The target is a VapC toxin family PIN domain ribonuclease from a Thermoprotei archaeon.

Target sequence: MPRLLFDASSLLAALKAGRVRILLGECTQCLAIYEVCNGLWKEIHVLGKLTREEALHVVNVLKEVVEYMEVLSIHPYEEEVLSIALSTGLTAYDASYIVAAIKRRLTLVTEDRQLKRAAARYVETCSVGELAVG

Starting binder sequence: MSKEELKSYARFLLSKIHDYLFFLRLRQKAGPGSKYNADKIAGFKKAIEEALKDLKKVLEELKRNYGDDPEVKEQDRLYKEYKADFNS

In silico complex, binder last:
Amino acid sequence: MPRLLFDASSLLAALKAGRVRILLGECTQCLAIYEVCNGLWKEIHVLGKLTREEALHVVNVLKEVVEYMEVLSIHPYEEEVLSIALSTGLTAYDASYIVAAIKRRLTLVTEDRQLKRAAARYVETCSVGELAVG
Amino acid sequence: MSKEELKSYARFLLSKIHDYLFFLRLRQKAGPGSKYNADKIAGFKKAIEEALKDLKKVLEELKRNYGDDPEVKEQDRLYKEYKADFNS
């Protein structure tokens, strides 16, 4: 049974660190897939921090690991997403991770300090570095 | 390629082999089961073989000129470990 929900920042951190084992059998959101791809695009074209070959490898690992994860949709909790975004000052994108974690009773894994702080009153939170190595 | 470019590329190839070995073994442990899974296993084997071949060439160049570098020694050790794993 899944216990963890990985956002885009934590998913990307795990993929880059080669720590894919911690992801198996856990959750992410469909949104995180788009966010990771967009983050890699920025690392290539905006920041110049990543080669195309390096980014393609991360995408290939993501493609493989997702087959062993539960990919959540936010439907039918659209109203709750808006409500939490308004209550916290987060974007609807970030608030959606809090809602998903609430509804599925998951610990939210994130590298984003603002999201972690806002989510803490609703759900347990941690970072990838706080997870045990397999 | 410079020393640092070669070391960086070796680092990347090691990371790739590490990740693909993990998924190869995970899929082999589950059994071939389907054409899809069998194709995935074959694909990972091919990708690892190519990465090992490229890594061997990079490490040969690094060892010729920078064999005393501790990172080069560690990269060579990991190469041998991963190659042995793959062939086991």
């Amino acid at each position: 049974m899944p216990r963890l929900l990985f956002d885009a920042s934590s998913l990307l951190a795990a993929l880059k660190a080669g720590r894919v084992r911690i992801l198996l059998g856990e959750c992410t959101q469909c949104l995180a897939i788009y966010e990771v791809c967009n983050g890699l695009w920025k690392e290539i074209h905006v920041l110049g921090k990543l080669t195309r070959e390096e980014a393609l490898h991360v995408v290939n690992v993501l493609k493989e690991v997702v087959e062993y994860m539960e990919v959540l949709s936010i439907h039918p909790y659209e109203e709750e997403v808006l409500s939490i975004a308004l209550s916290t000052g987060l974007t609807a994108y970030d608030a959606s991770y809090i809602v998903a974690a609430i509804k599925r009773r998951l610990t939210l894994v994130t590298e984003d300090r603002q999201l972690k702080r806002a989510a803490a009153r609703y759900v347990e939170t941690c970072s990838v570095g706080e997870l045990a190595v397999g | 390629m410079s020393k640092e470019e070669l070391k960086s590329y070796a680092r990347f190839l090691l990371s790739k082999i590490h990740d693909y070995l993990f998924f190869l073994r995970l899929r082999q442990k589950a059994g071939p089961g389907s054409k899809y899974n069998a194709d995935k296993i074959a694909g990972f084997k091919k990708a690892i073989e190519e990465a090992l071949k490229d890594l061997k060439k990079v490490l040969e160049e690094l060892k010729r000129n920078y064999g005393d570098d501790p990172e080069v020694k560690e990269q060579d050790r990991l190469y041998k470990e991963y190659k042995a794993d793959f062939n086991s």

All structures and effects described here come from computation, and none was measured in an experiment.

## Trial 1: F12K

Phe12, in the binder's first helix, rested against Glu53, Glu54 and His57 of the target. Replacing it with lysine gave a large predicted loss. Lys12 formed a salt bridge with Glu54 but no longer reached the other two residues, and the binder's Phe23 lost contact with target Val20. One charge pair apparently could not replace the broad surface of the ring.

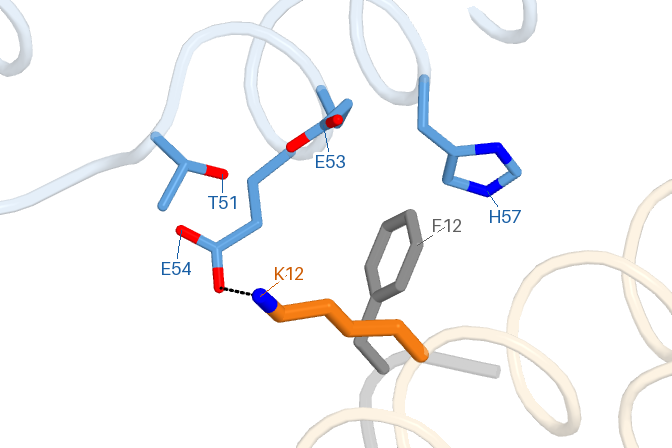
The F12K swap beside target Glu53, Glu54 and His57, with the old side chain in gray, the new one in orange and target residues in blue. The close-ups each come from a single predicted structure, whose polar contacts are dashed; the discussion ignores those that don't recur across predictions.

## Trial 2: F44L

In the second helix, Phe44 lay against target Glu64. A leucine here was predicted to be tolerated. It kept the same contact, suggesting that a smaller nonpolar side chain could cover this glutamate adequately. With nothing gained, the starting sequence remained the working design.

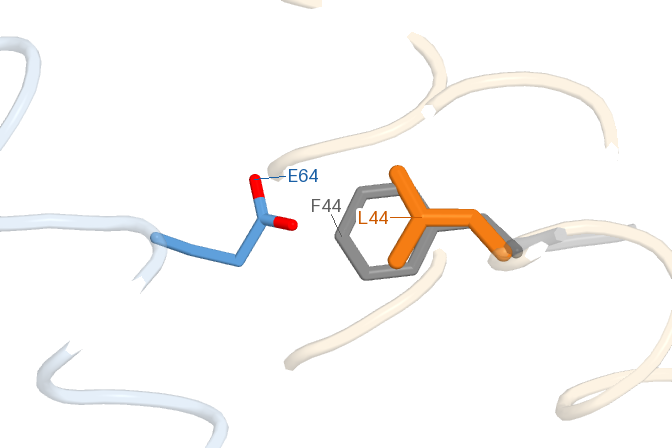
The F44L swap next to target Glu64.

## Trial 3: F12M/F22Q/F23Y

Three first-helix phenylalanines changed together. Phe12 had covered target Glu53, Glu54 and His57; Phe22 had met Val20, Arg21 and Leu24; and Phe23 had touched Val20, Val61, Glu64 and Val65. The variant was expected to be a much weaker binder. It could not be placed reliably on the target, so its contacts are unknown. Bringing polar groups to a largely nonpolar patch may have contributed, but no single swap could be blamed.

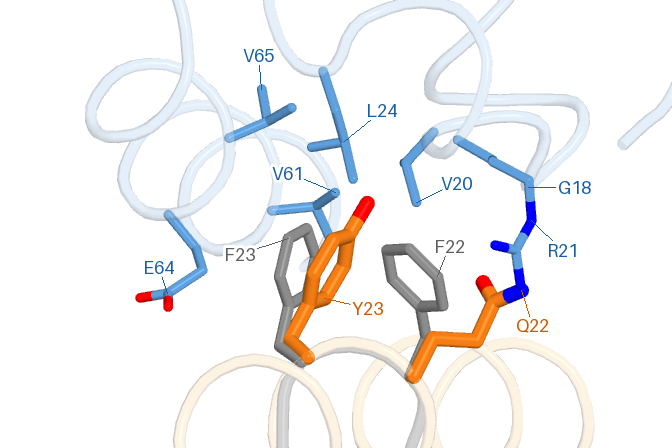
F23Y and F22Q, with the variant laid onto the earlier design's pose, near target Val20, Arg21, Leu24, Val61, Glu64 and Val65.

## Trial 4: Y9R

Tyr9, early in the first helix, only grazed target Glu53. Arginine in its place was predicted to boost binding. Arg9 formed a salt bridge with that glutamate, probably because its long, positively charged side chain could engage a carboxylate that tyrosine had left almost unused. This variant became the working design.

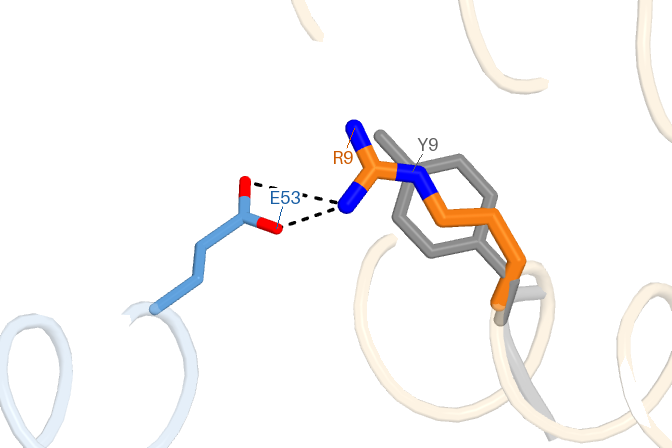
The Y9R swap beside target Glu53.

## Trial 5: Y36H/D54E/Q75H

Tyr36, in the second helix, leaned on target Glu67 and hydrogen-bonded to it. The binder's Asp54, in the same helix, and Gln75, in the third, had no lasting contact with the target. Predicted binding was essentially unchanged by the three swaps, and none was kept. His36 made only marginal contact with Glu67, while the other two positions stayed out of the interface. The tyrosine's hydrogen bond therefore seemed dispensable, unless the other swaps masked its loss.

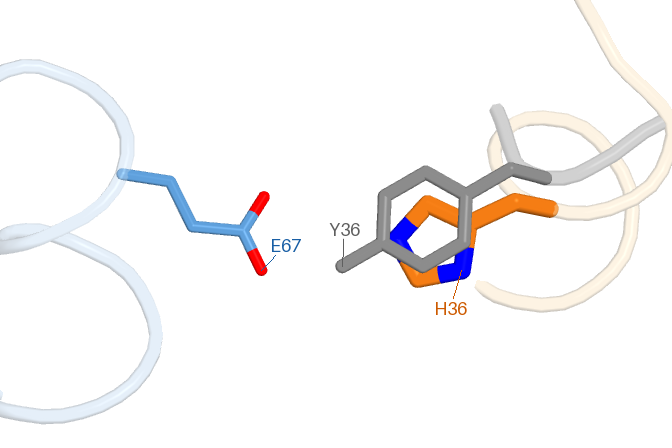
The Y36H swap beside target Glu67.

## Trial 6: F22L

Phe22 sat against Val20, Arg21 and Leu24 of the target. With leucine there, the binder was expected to be neither stronger nor weaker, so the working design stood. Leu22 gave up Leu24 but retained Val20 and Arg21, which suggests that those two contacts were sufficient and did not require an aromatic ring.

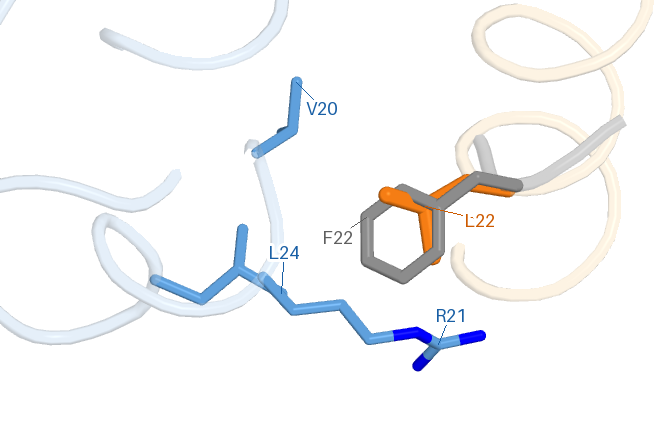
The F22L swap among target Val20, Arg21 and Leu24.

## Trial 7: K16L

The binder's Lys16, in the first helix, lay along target His57. The swap to leucine was predicted to be tolerated but offered no advantage, and it was not adopted. Leu16 maintained the contact with His57. The useful part of this lysine was thus probably its hydrocarbon stem more than its charge.

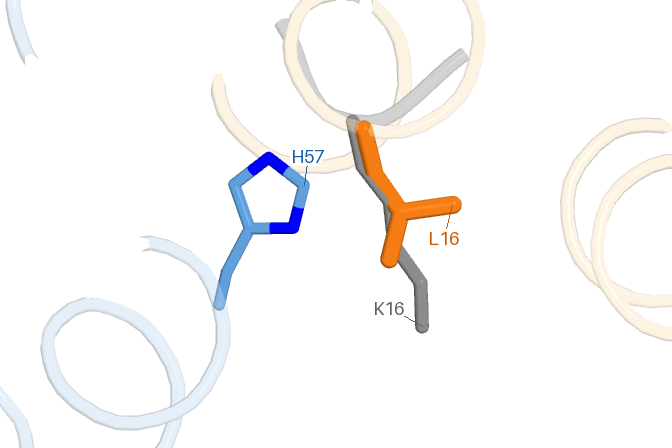
The K16L swap against target His57.

## Trial 8: P32S/Y36R/D54E

Of these three binder residues, only Tyr36 engaged the target, through its hydrogen bond and packing with Glu67; Pro32, in a loop, and Asp54 made no persistent contact. The combination brought a predicted gain, and all three swaps joined Arg9 in the working design. Arg36 formed a salt bridge with Glu67, while Ser32 and Glu54 of the binder remained uninvolved. The new charge pair is the most plausible explanation, although Y36R was never tested alone.

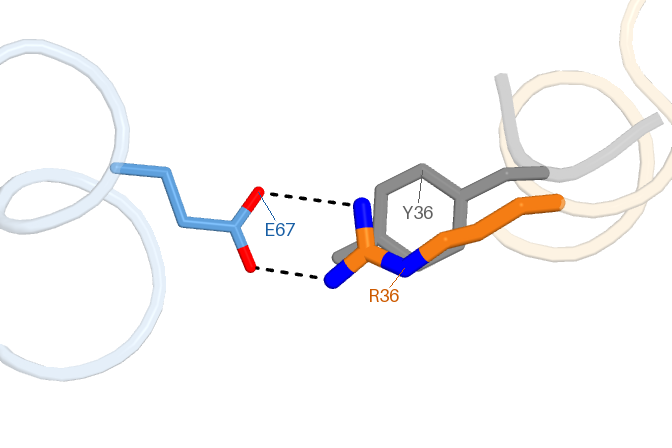
The Y36R swap beside target Glu67.

## Trial 9: F12K/S15L/H18Y

Along the first helix, Phe12 covered target Glu53, Glu54 and His57, whereas Ser15 and His18 merely brushed His57 and Gly18, respectively. This variant was predicted to bind far worse. Tyr18 lay against target Arg21 and hydrogen-bonded to it, but Leu15 made only glancing contacts, and the binder's Leu26 lost target Leu24. Lys12 again held only Glu54. Since F12K alone had caused a large predicted loss, it may account for this one, leaving the worth of the other swaps uncertain.

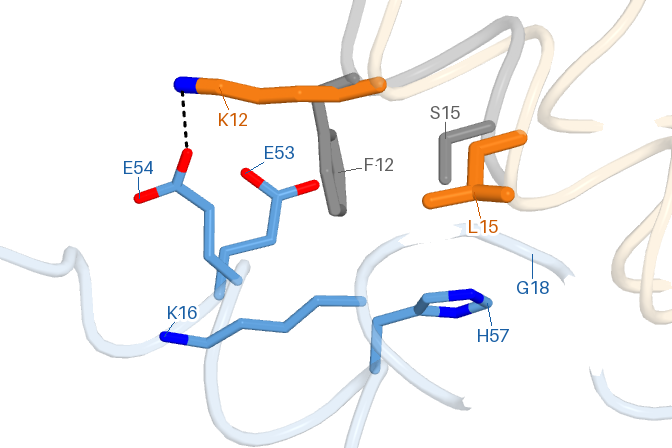
F12K and S15L near target Lys16, Gly18, Glu53, Glu54 and His57.

## Trial 10: R9T

Arg9 of the working design formed a salt bridge with target Glu53. Changing it to threonine was predicted to diminish binding. The short, uncharged Thr9 had no stable contact with the target. Together with the earlier tyrosine, this pointed to reach and positive charge as the useful properties at position 9.

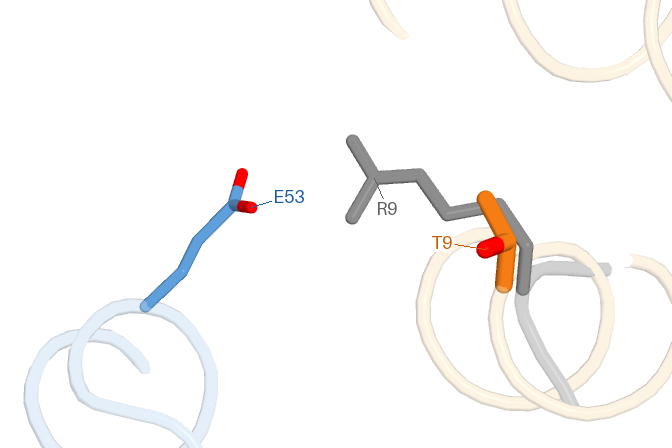
The R9T swap near target Glu53.

## Trial 11: F12W/Y20R/F23K

Phe12 and Tyr20, both in the first helix, shared target His57, with Phe12 also covering Glu53 and Glu54. Phe23 nestled among Val20, Val61, Glu64 and Val65. Swapping all three was predicted to be severely damaging, and no dependable binding arrangement emerged. A lysine would be poorly suited to three valines, even with a glutamate nearby, but the bulkier ring at 12 or the arginine at 20 could also have been responsible.

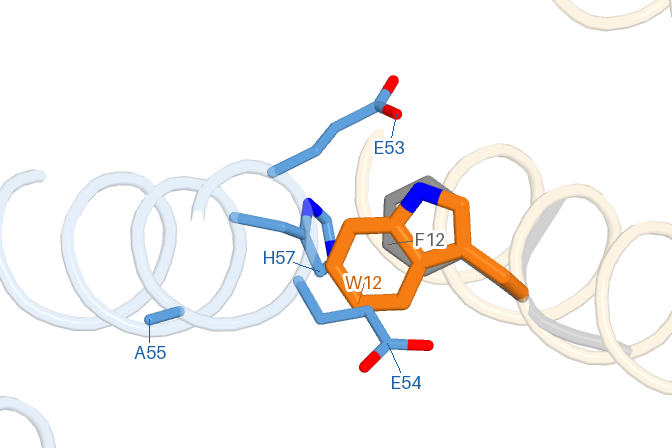
F12W, with the variant laid onto the earlier design's pose, beside target Glu53, Glu54, Ala55 and His57.

## Trial 12: K16I/D19I/L26F

In the first helix, Lys16 touched target His57, Asp19 hydrogen-bonded to His57 while contacting it and Val61, and Leu26 met Leu24 and Tyr68. The result was a large predicted loss. Ile16 still touched His57, but Ile19 left it, contacting Gly18 and Val61, and Phe26 kept only Tyr68. The binder's Phe23 also lost Val61, although Tyr20 gained a hydrogen bond to target Asn60. Losing the aspartate's hydrogen bond and disturbing the nonpolar packing are both plausible causes.

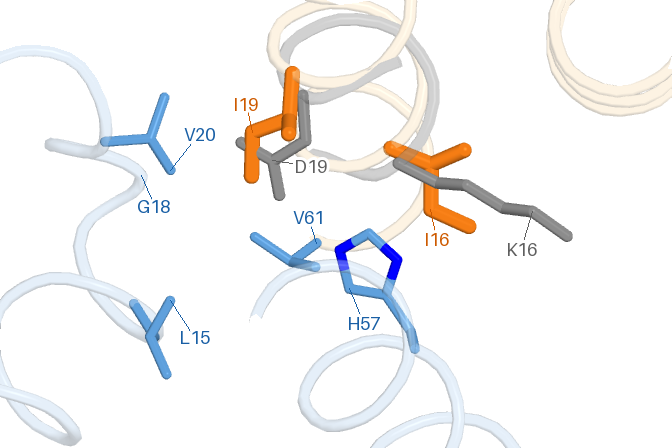
D19I and K16I near target Gly18, Val20, His57 and Val61.

## Trial 13: F12M/D19E/F23M

These swaps altered Phe12 over target Glu53, Glu54 and His57, Asp19 with its hydrogen bond to His57, and Phe23 among the target's valines. The variant was expected to be a far weaker binder. Its position on the target was too uncertain for contacts to be assigned. Each swap preserved nonpolar character or charge, so shape may have mattered: methionine is more flexible than a flat ring, and glutamate is one carbon longer than aspartate.

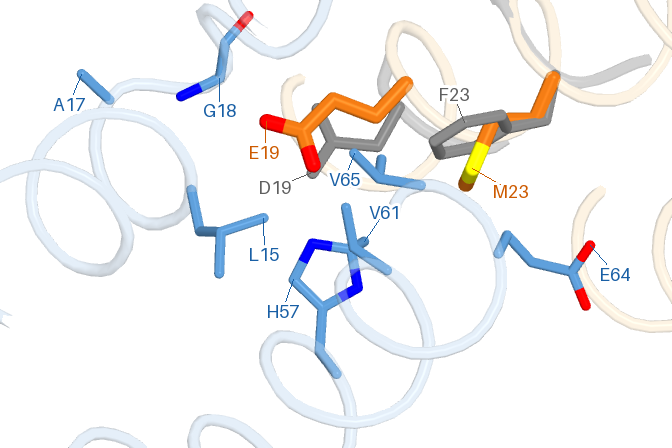
F23M and D19E near target Gly18, His57, Val61, Glu64 and Val65.

## Trial 14: K40Y

From the second helix, Lys40 made a salt bridge with target Glu64. Tyrosine at this position was predicted to diminish binding sharply. Tyr40 hardly reached the glutamate, so the swap appeared to remove a charge pair without supplying useful packing in return.

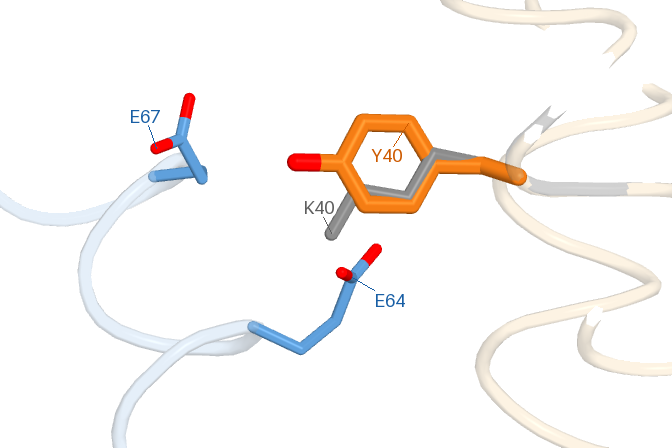
The K40Y swap near target Glu64 and Glu67.

## Trial 15: K40H

The same lysine, paired with target Glu64, was next replaced by histidine. This variant was predicted to bind worse than the working design, though by less than the tyrosine variant. His40 also only skimmed Glu64. Histidine is shorter than lysine and mostly uncharged at neutral pH, so both results fit a need for the salt bridge. The contacts did not explain why tyrosine cost more.

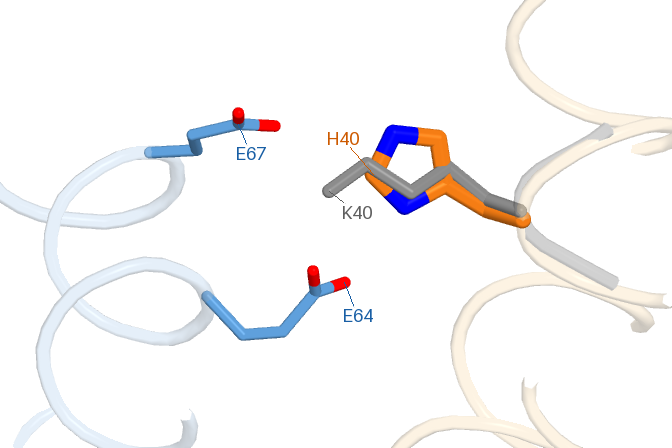
The K40H swap near target Glu64 and Glu67.

## Trial 16: F12L/Y20R/F22W

Phe12 and Tyr20 both rested on target His57, and Phe22 on Val20, Arg21 and Leu24. Together the swaps were predicted to be highly damaging. Leu12 kept Glu53 and Glu54, Arg20 only brushed Asn60, and neither touched His57. Trp22 retained the old contacts, but the binder's Phe23 and Leu26 lost target Val20 and Leu24, respectively. New salt bridges, from the binder's Lys16 to Glu53 and Lys40 to Glu67, apparently could not offset the lost packing.

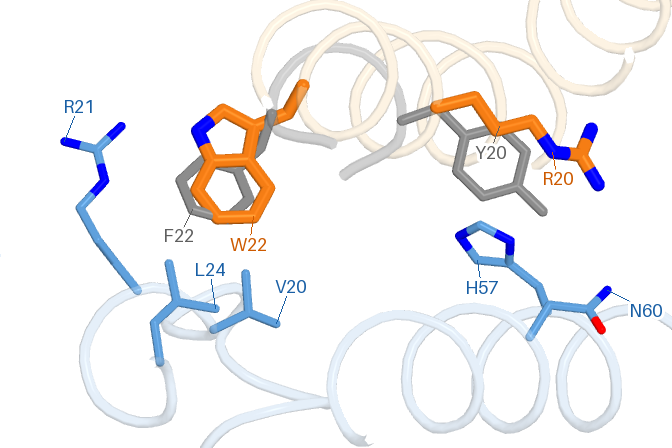
F22W and Y20R near target Val20, Arg21, Leu24, His57 and Asn60.

## Trial 17: K16N

The binder's Lys16, lying against target His57, was changed to asparagine. A predicted loss followed. Asn16 nevertheless kept the contact and added a hydrogen bond to His57, as did the binder's Tyr20, so the contacts alone did not explain the result. Because leucine had been tolerated, asparagine's smaller nonpolar surface or its lower tendency to form a helix may have been the cause.

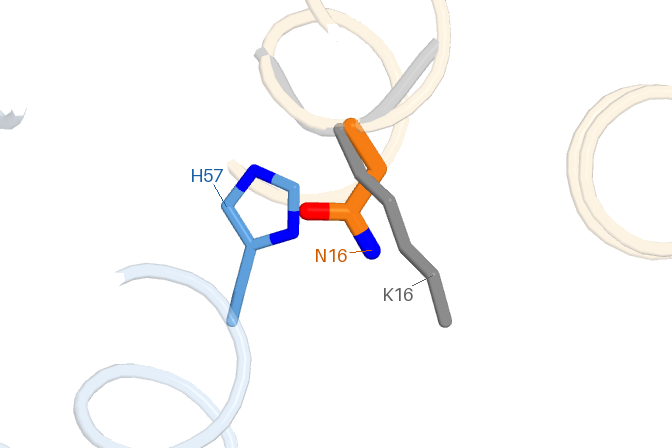
The K16N swap against target His57.

## Trial 18: F12K/Y20N/F44K

Three aromatic residues were replaced: Phe12 on target Glu53, Glu54 and His57, Tyr20 on His57, and Phe44 on Glu64. The variant was predicted to bind much worse, and no trustworthy model of its complex was obtained. F12K had been very costly alone, so this outcome said little about the other two swaps.

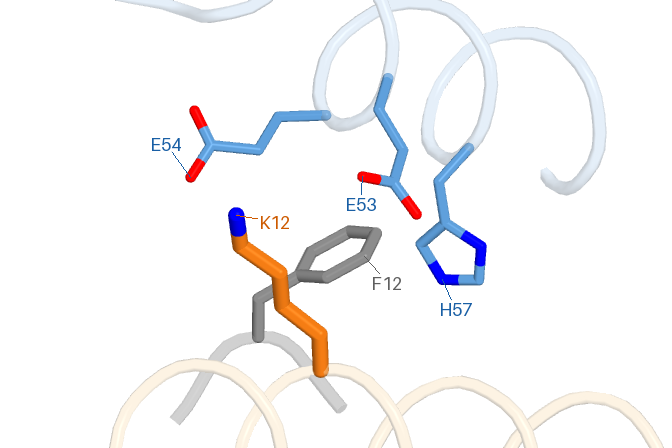
The F12K swap near target Glu53, Glu54 and His57.

## Trial 19: F23V

Phe23 spanned Val20, Val61, Glu64 and Val65 of the target. With valine in its place, the design was expected to be a weaker binder. Val23 retained only Glu64, presumably being too short to reach the target's valines. The binder's Tyr20 picked up contact with Val61 and a hydrogen bond to Asn60, while Lys40 came close to the like-charged Lys63 of the target. The swap was not kept.

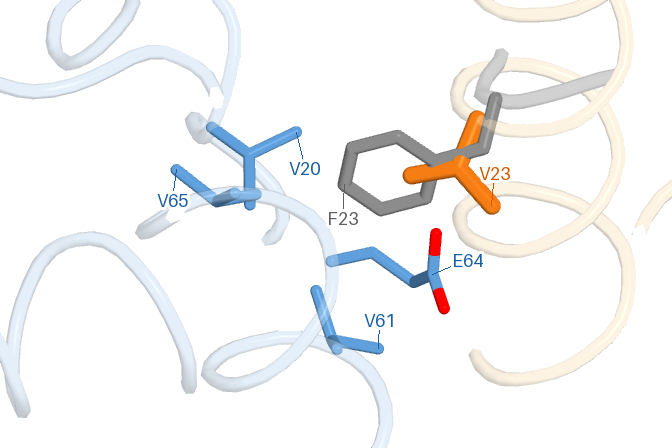
The F23V swap among target Val20, Val61, Glu64 and Val65.

## The final design

The best design was the one from trial 8, carrying Y9R/P32S/Y36R/D54E. Its interface was modelled with confidence, and it was expected to be a much stronger binder than the starting sequence.

Final binder sequence: MSKEELKSRARFLLSKIHDYLFFLRLRQKAGSGSKRNADKIAGFKKAIEEALKELKKVLEELKRNYGDDPEVKEQDRLYKEYKADFNS

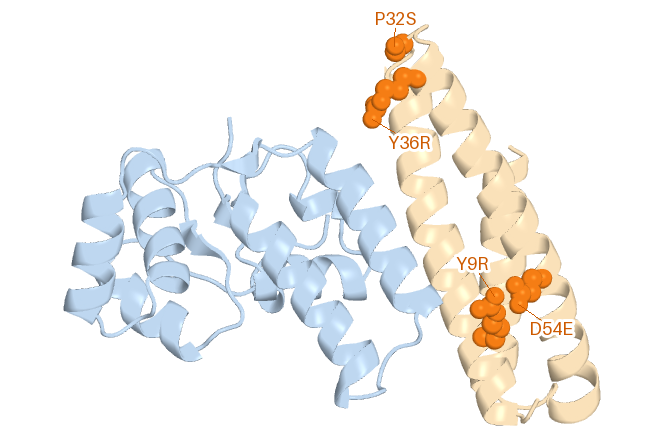
The whole final complex, with the target in pale blue, the binder in pale orange and the side chains that differ from the start as orange spheres.

## What this target wants from a binder

The predictions favored a well-packed first helix supported by long, positively charged side chains facing the target's glutamates. Arg9 paired with Glu53, Lys40 with Glu64, Arg36 with Glu67, and Arg27 with both Glu64 and Glu67. Single swaps supported positions 9 and 40; the evidence for 36 came from a combination, and 27 was never varied.

For packing, the predictions favored phenylalanine at 12, over target Glu53, Glu54 and His57, and at 23, against the valine patch. Asp19, Tyr20 and Leu26 completed this surface and appeared worth retaining, although they were changed only alongside other residues. Leucine was tolerated at 16, 22 and 44, where moderate nonpolar bulk seemed sufficient.

The changes to avoid, by these predictions, were lysine at 12, a small side chain such as valine at 23, asparagine at 16, and loss of the positive charge at 9 or 40. New salt bridges accompanied predicted gains where the first helix kept its packing, but did not make up for lost coverage of target His57 and the neighbouring nonpolar patch.